Editing a minibinder against a PTS EIIA domain

The target was a PTS EIIA type-1 domain-containing protein from Bacillota.

Target sequence: MLSFKKKERSDRQKAAGHTLHVAAPVQGELIDLSNVADQVFSQKMMGEGFAVVPSSEHVVAPVSGKAVTVFPTGHAIGIRTAQGIDVLVHVGLDTVNLKGEGFKVLIHEGDEVQIGQPIVDFDQQVLRRHSLDATTMVIFTEGFRQKIKVNPKKVKAGDVLIEA

Starting binder: MRIIEITDENLDLSQLPPRVAEIVRKIIELLRANPGQKPRPAEFERAAKGQQVIFTYANEGGKPVVRIEIYERRR

The two are predicted to dock like this:
């Protein structure tokens, strides 16, 4: 009788210390990027990604890396990972138009950040007053080659959603 | 900083970085399909190239218009 015990070997070898962990940037409802109410983002023109409809005002780093860009308005932060992947954290839609109102950046450009570290707080009432969507996006602008499709679910800031 | 305006009458993408030109082409197609599009921003960042790019796109007088602000951050 031949045994089949050894044929279930997977080639899913873990990367030696190079696995990227990607977390939810804010508490709320995770949604697929295709459902974001801005076609430039939802058609992935800026890259693959996902979004969260927030139920909290506290945004954390979705990845570890260097905060290479803090937009002057504080609504978006660019992080470059050790794996050479560029990640844009974009708080809300059209929020560059707030010109910094309602954003408190908690880090400095050039800082090393850890996944789950607080990076920016935003004021939901300011966004509501201007009738702006608070949906927060994580966009992989360079170096990420996977397709992302997510189903709706509740998440907490720092929940690991993707391991690559 | 460079400010570039792309319209149907000035559809010359050769002056843009290739990745930015690709995005602008897609935005123009979006605008042609959405003739009532009010002004809207979009942001893109290329950390390895030291570039921040802000697009403002709209239909103006029934024509697609994309304004591109390119900021270079190195040095």
């Amino acid at each position: 009788m031949l045994s089949f015990k050894k044929k279930e070997r997977s080639d899913r070898q873990k990367a030696a210390g190079h696995t990227l962990h990607v977390a939810a940037p804010v508490q709320g409802e995770l949604i697929d990027l295709s459902n974001v109410a801005d076609q430039v983002f939802s058609q992935k023109m800026m890259g693959e990604g996902f979004a969260v409809v927030p139920s909290s005002e506290h945004v954390v780093a979705p990845v570890s890396g260097k905060a290479v860009t803090v937009f002057p308005t504080g609504h978006a932060i660019g992080i470059r990972t050790a794996q050479g992947i560029d990640v844009l954290v974009h708080v809300g839609l059209d929020t560059v138009n707030l010109k910094g109102e309602g954003f408190k950046v908690l880090i400095h450009e050039g800082d090393e950040v850890q996944i789950g570290q607080p990076i920016v707080d935003f004021d939901q009432q300011v966004l509501r007053r201007h009738s702006l969507d608070a949906t927060t996006m994580v966009i992989f602008t360079e170096g990420f080659r996977q397709k992302i499709k997510v189903n709706p679910k509740k998440v907490k800031a720092g929940d690991v959603l993707i391991e690559a | 900083m460079r400010i570039i305006e792309i319209t149907d009458e000035n559809l010359d993408l050769s002056q843009l970085p290739p990745r930015v030109a690709e995005i602008v082409r897609k935005i123009i197609e979006l605008l042609r399909a959405n003739p009532g599009q009010k002004p809207r921003p979009a942001e893109f960042e290329r950390a390895a190239k030291g570039q921040q790019v802000i697009f403002t796109y709209a239909n103006e007088g029934g024509k697609p218009v994309v304004r591109i602000e390119i900021y270079e951050r190195r040095r």

All structures and outcomes here were computed by a structural model, and none was measured.

Round 1. Pro41His edited the binder's second strand, where proline lay against target Asp94 and Val96. It yielded a binder predicted to grip the target more firmly than the start, and this became the working design. Histidine kept the Val96 contact and hydrogen-bonded to target Asn97 and, through its backbone, to Asp94. Proline lacks both a polar side chain and a backbone NH, which probably explained the gain.

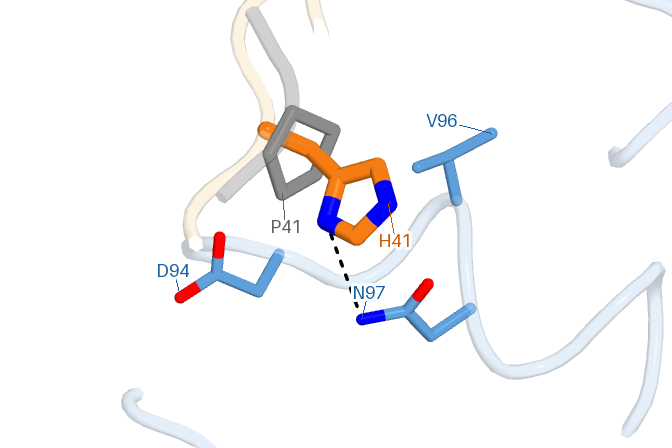
Pro41His, with the old side chain gray, the new one orange, and target Asp94, Val96 and Asn97 blue. These views use one predicted model apiece and draw its polar contacts as dashes; the text counts only contacts that most of the models share.

Round 2. Glu45Met replaced a second-strand glutamate that hydrogen-bonded to target Thr69 and touched Phe71. Predicted binding went up, and the edit was kept. Methionine retained a backbone hydrogen bond to target Thr141 and settled against Gly78, Asp86 and Leu88. This partly hydrophobic patch likely suited a nonpolar side chain.

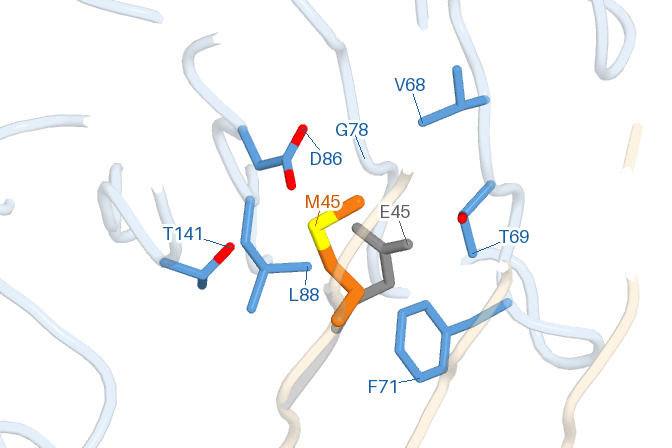
Glu45Met among target Thr69, Phe71, Gly78, Asp86 and Leu88.

Round 3. Tyr57Leu removed a third-strand tyrosine that hydrogen-bonded to target Asp38 and rested on Val40. The variant was expected to bind far less tightly than the working design and was dropped. Leucine still reached Val40 but could not bond to Asp38, a likely cause, and binder Ile27 lost its own Val40 contact.

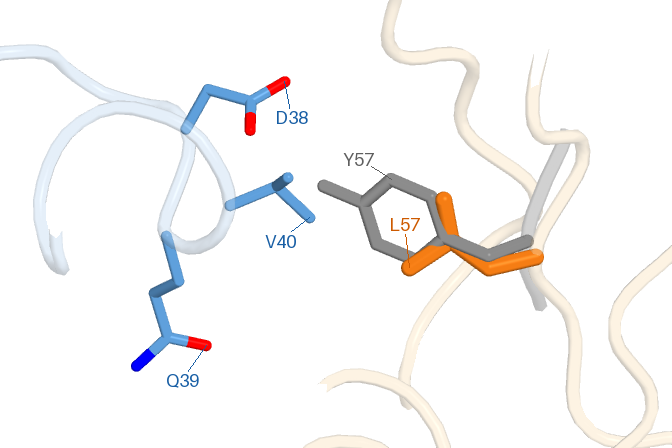
Tyr57Leu beside target Asp38, Gln39 and Val40.

Round 4. Pro39Glu, Phe44Tyr and Gln52Ser came together. Loop residue Pro39 had no lasting target contact, second-strand Phe44 touched target Met46 and Thr141, and third-strand Gln52 touched target Thr69 and Phe71. The edits yielded a firmer modelled grip, and all were carried forward. Tyr44 added a hydrogen bond to target Glu142 and Ser52 one to target Thr69, while Glu39 stayed unengaged. The new hydroxyls plausibly helped, but no edit was isolated.

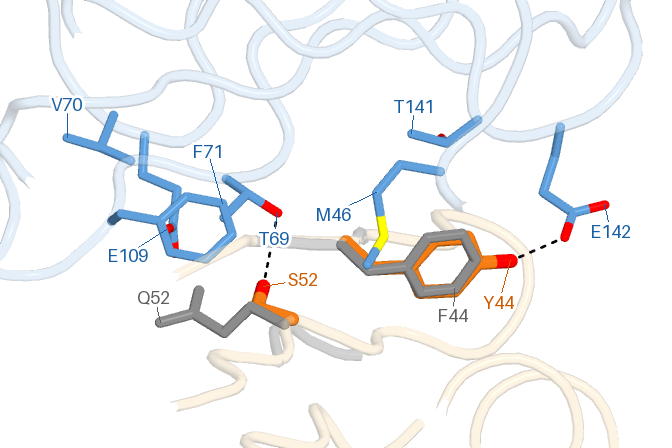
Phe44Tyr and Gln52Ser with target Met46, Thr69, Phe71, Thr141 and Glu142.

Round 5. Arg46Asp, Ala48Gly and Ile54Asn were combined. Second-strand Arg46 leaned on target Glu142, loop residue Ala48 grazed target Arg80 and Asp86, and third-strand Ile54 met target Phe71. Computed binding was roughly flat, so the working design stood. Asp46 sat near the like charges of target Asp86 and Glu142, Gly48 remained marginal, and Asn54 only brushed Phe71. The contacts did not explain why this cost so little.

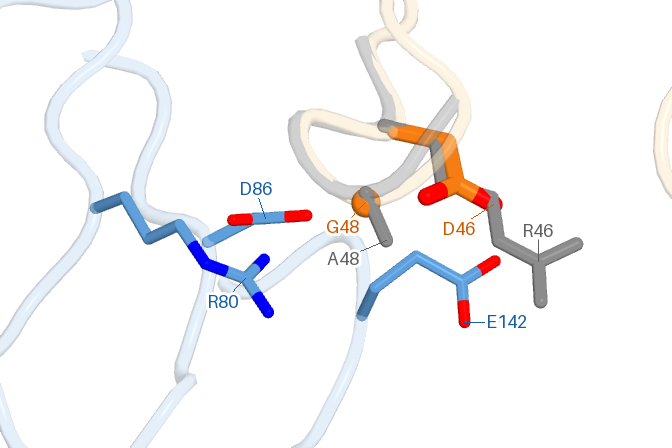
Arg46Asp and Ala48Gly near target Arg80, Asp86 and Glu142.

Round 6. Glu43Arg reversed the charge of a second-strand residue that touched target Phe71 and hydrogen-bonded to His75 and His90. The variant was predicted to bind far less tightly and was discarded. Arginine kept a bond to His75 and reached target Ala76, but lost His90. The histidine pair probably preferred a compact, negative hydrogen-bond acceptor.

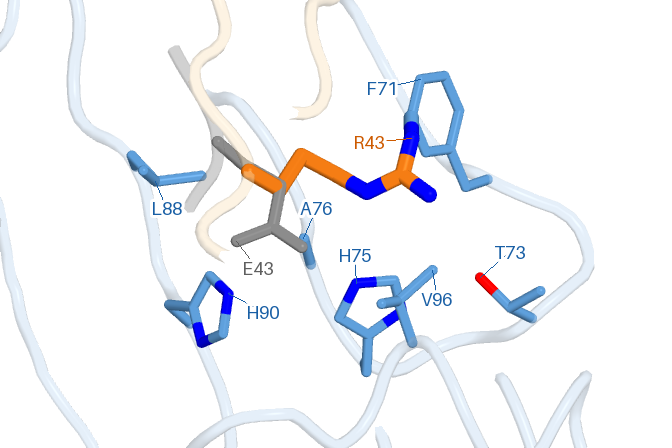
Glu43Arg among target Phe71, His75, Ala76 and His90.

Round 7. Gly61Asp changed a binder loop residue with no persistent target contact. It yielded a binder modelled to grip about as firmly as the working design, and was not kept. Aspartate found no partner either, consistent with a position outside the interface.

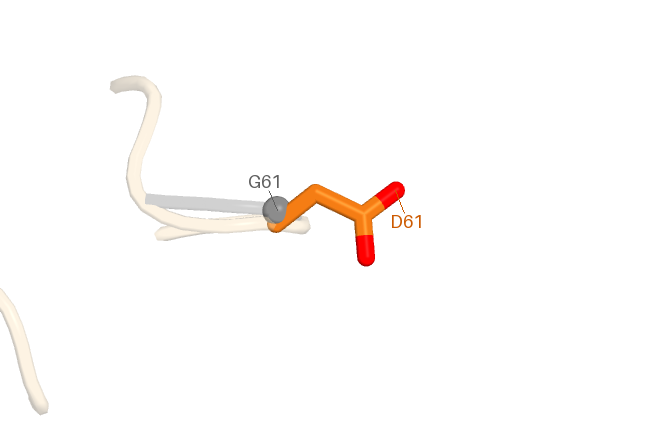
Gly61Asp, with no target residue near enough to draw.

Round 8. Ile23Leu, Glu43Lys and Val53Thr were made together. Helix residue Ile23 touched target Met46, Glu43 bonded to both target histidines, and third-strand Val53 skimmed target Phe71. Predicted binding went sharply down, and the set was dropped. Lys43 bonded to neither histidine, Leu23 touched target Met45 and Met46, and Thr53 had no stable contact. Round 6 made lysine the likeliest cause, though it was not tested alone.

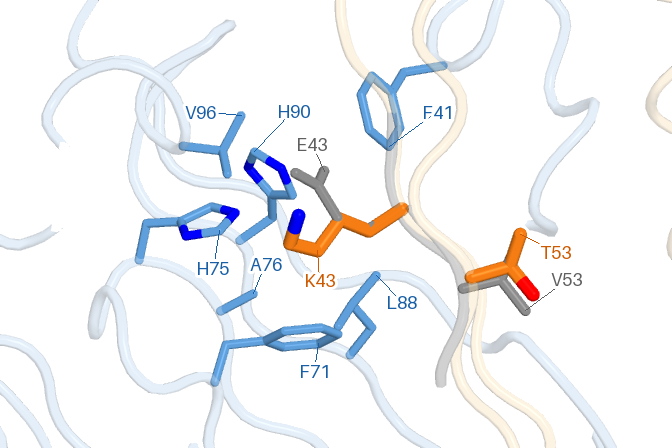
Glu43Lys and Val53Thr with target Phe71, His75, Leu88 and His90.

Round 9. Arg40Glu replaced a second-strand arginine that formed salt bridges with target Asp38 and Asp94 and hydrogen-bonded to the backbone of Ala37. The variant was expected to bind less tightly and was set aside. Glutamate lost those bonds and brought negative charge close to both aspartates, probably turning attraction into repulsion.

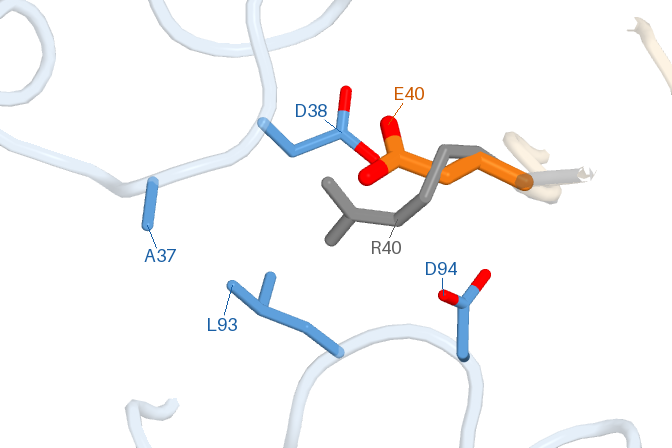
Arg40Glu beside target Ala37, Asp38 and Asp94.

Round 10. Lys26Arg altered a helix residue lying against target Met45. It yielded about the same predicted grip, and lysine stayed. Arginine kept that contact and added a hydrogen bond to the backbone of target Gln43, which perhaps offered little over bonding to water.

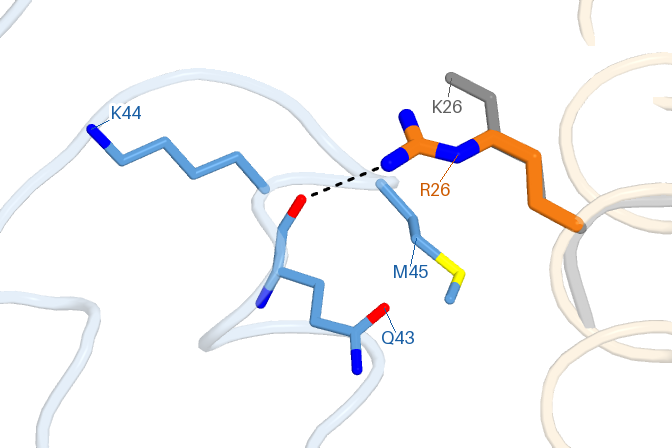
Lys26Arg near target Gln43, Lys44 and Met45.

Round 11. Arg46Ser shortened the binder side chain resting on target Glu142. Modelled binding was essentially flat, and the edit was not adopted. Serine only grazed target Asp86 and Glu142, suggesting, as in round 5, that the arginine side chain contributed little.

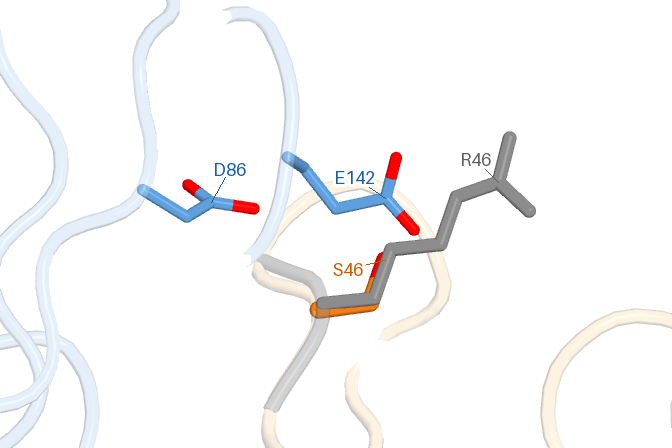
Arg46Ser near target Asp86 and Glu142.

Round 12. Glu43Asn, Met45Gln and Tyr57His changed the binder residues that engaged, respectively, the target's histidine pair, its Leu88 patch, and its Asp38 and Val40. The variant was predicted to bind far less tightly and was rejected. Asn43 bonded to both histidines but carried no charge, Gln45 bonded to target Thr69, and His57 lost Asp38 and scarcely reached Val40. The missing Asp38 bond echoed round 3, although any of the edits could have contributed.

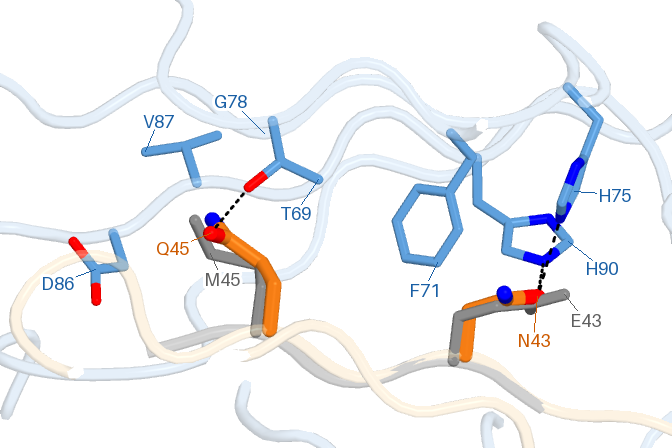
Met45Gln and Glu43Asn with target Thr69, Phe71, His75, Gly78 and His90.

Round 13. Ala58Gln enlarged a third-strand residue with no regular target contact. It yielded a computed grip about as firm as the working design's, and alanine was retained. Glutamine also stayed unengaged, which likely explained the result.

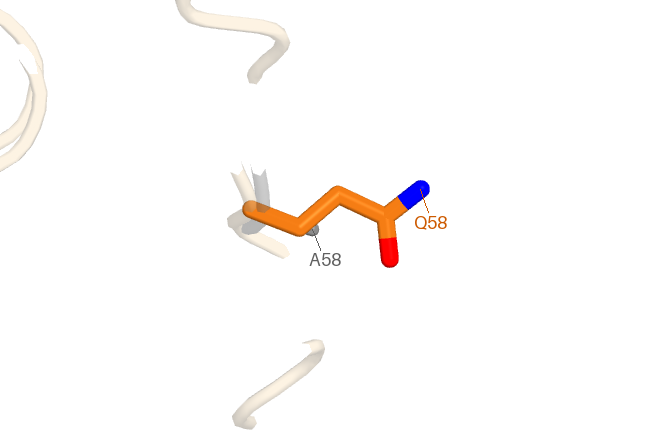
Ala58Gln, with no target residue within drawing range.

Round 14. His41Ser, Met45Phe and Arg46Pro all fell in the second strand. Binder His41 engaged target Asp94, Val96 and Asn97, binder Met45 occupied the target's Leu88 patch, and Arg46 touched target Glu142. Predicted binding went down, and none was kept. Ser41 held only Asp94, Phe45 added target Val68 and Val87, and Pro46 touched target Asp86 and Glu142. Neighbouring binder Ala47 lost its contacts, including a backbone hydrogen bond to Asp86. Serine's short reach or proline's constrained backbone could have been responsible.

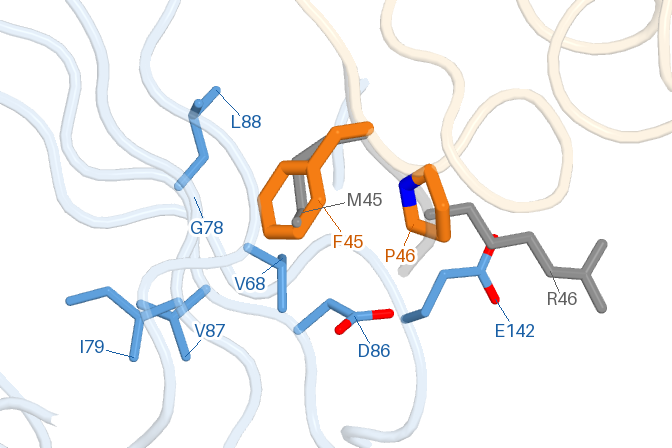
Met45Phe and Arg46Pro among target Val68, Asp86, Val87, Leu88 and Glu142.

Round 15. Tyr71Arg replaced a fourth-strand tyrosine that just brushed target Pro72. The variant was expected to bind about as well as the working design and was not carried forward. Arginine's contact was equally faint, suggesting a peripheral position.

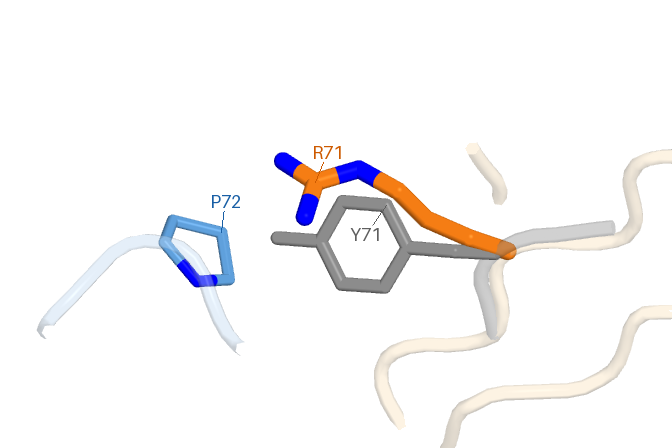
Tyr71Arg beside target Pro72.

Round 16. His41Leu removed the binder histidine that hydrogen-bonded to target Asp94 and Asn97 and lay on Val96. It yielded a far weaker predicted grip and was dropped. The variant could not be placed reliably on the target, so its contacts were unknown. A branched hydrocarbon may have fitted these polar neighbours poorly, but that remained a guess.

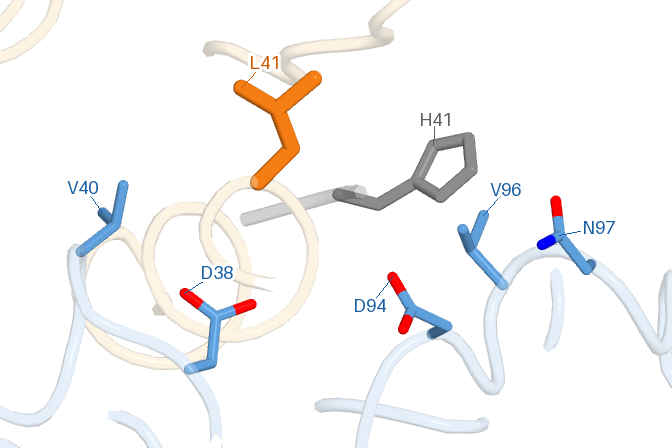
His41Leu, laid onto the earlier design's pose, near target Asp94, Val96 and Asn97.

Round 17. Met45Phe alone replaced the binder methionine touching target Gly78, Asp86 and Leu88. Computed binding was about flat, and methionine stayed. The ring kept those contacts and also reached target Val68, Phe71 and Val87, while binder Ala47 lost Val68. The patch apparently accepted either hydrophobic residue, so the loss in round 14 probably arose from the other edits or the combination.

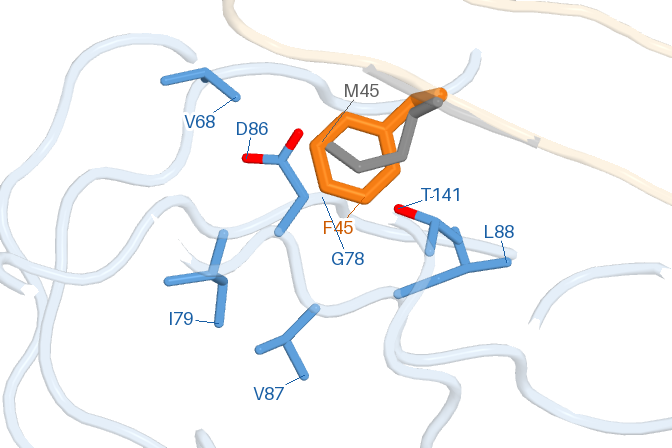
Met45Phe among target Val68, Gly78, Asp86, Val87 and Leu88.

The best design was that of round 4, carrying Pro39Glu, Pro41His, Phe44Tyr, Glu45Met and Gln52Ser. It was predicted to bind far better than the start, with a confidently modelled interface.

Final binder: MRIIEITDENLDLSQLPPRVAEIVRKIIELLRANPGQKERHAEYMRAAKGQSVIFTYANEGGKPVVRIEIYERRR

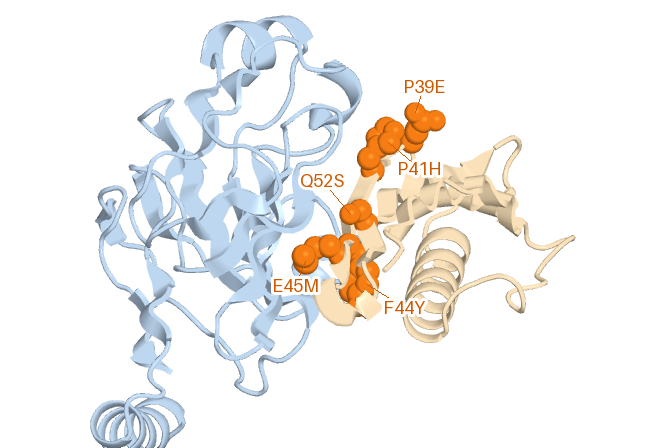
The final complex, with the target pale blue, the binder pale orange and side chains that differ from the start as orange spheres.

The predictions favored an interface centred on the binder's second strand. Position 40 suited a positive side chain facing target Asp38 and Asp94, and 41 a histidine reaching Asp94 and Asn97. Position 43 suited glutamate against target His75 and His90, and 45 a hydrophobic methionine or phenylalanine by target Leu88. On the third strand, they favored Tyr57, which spanned target Val40 and Asp38. Hydroxyls at binder positions 44 and 52 were supported only as part of a combined edit, and the binder helix covered target Val40, Met45 and Met46.

The predictions disfavored charge reversal at binder positions 40 or 43, leucine at 41 or 57, and possibly proline at 46. The edits tried at 26, 58, 61 and 71, and serine at 46, made little computed difference, and extra contacts did not always improve predicted binding.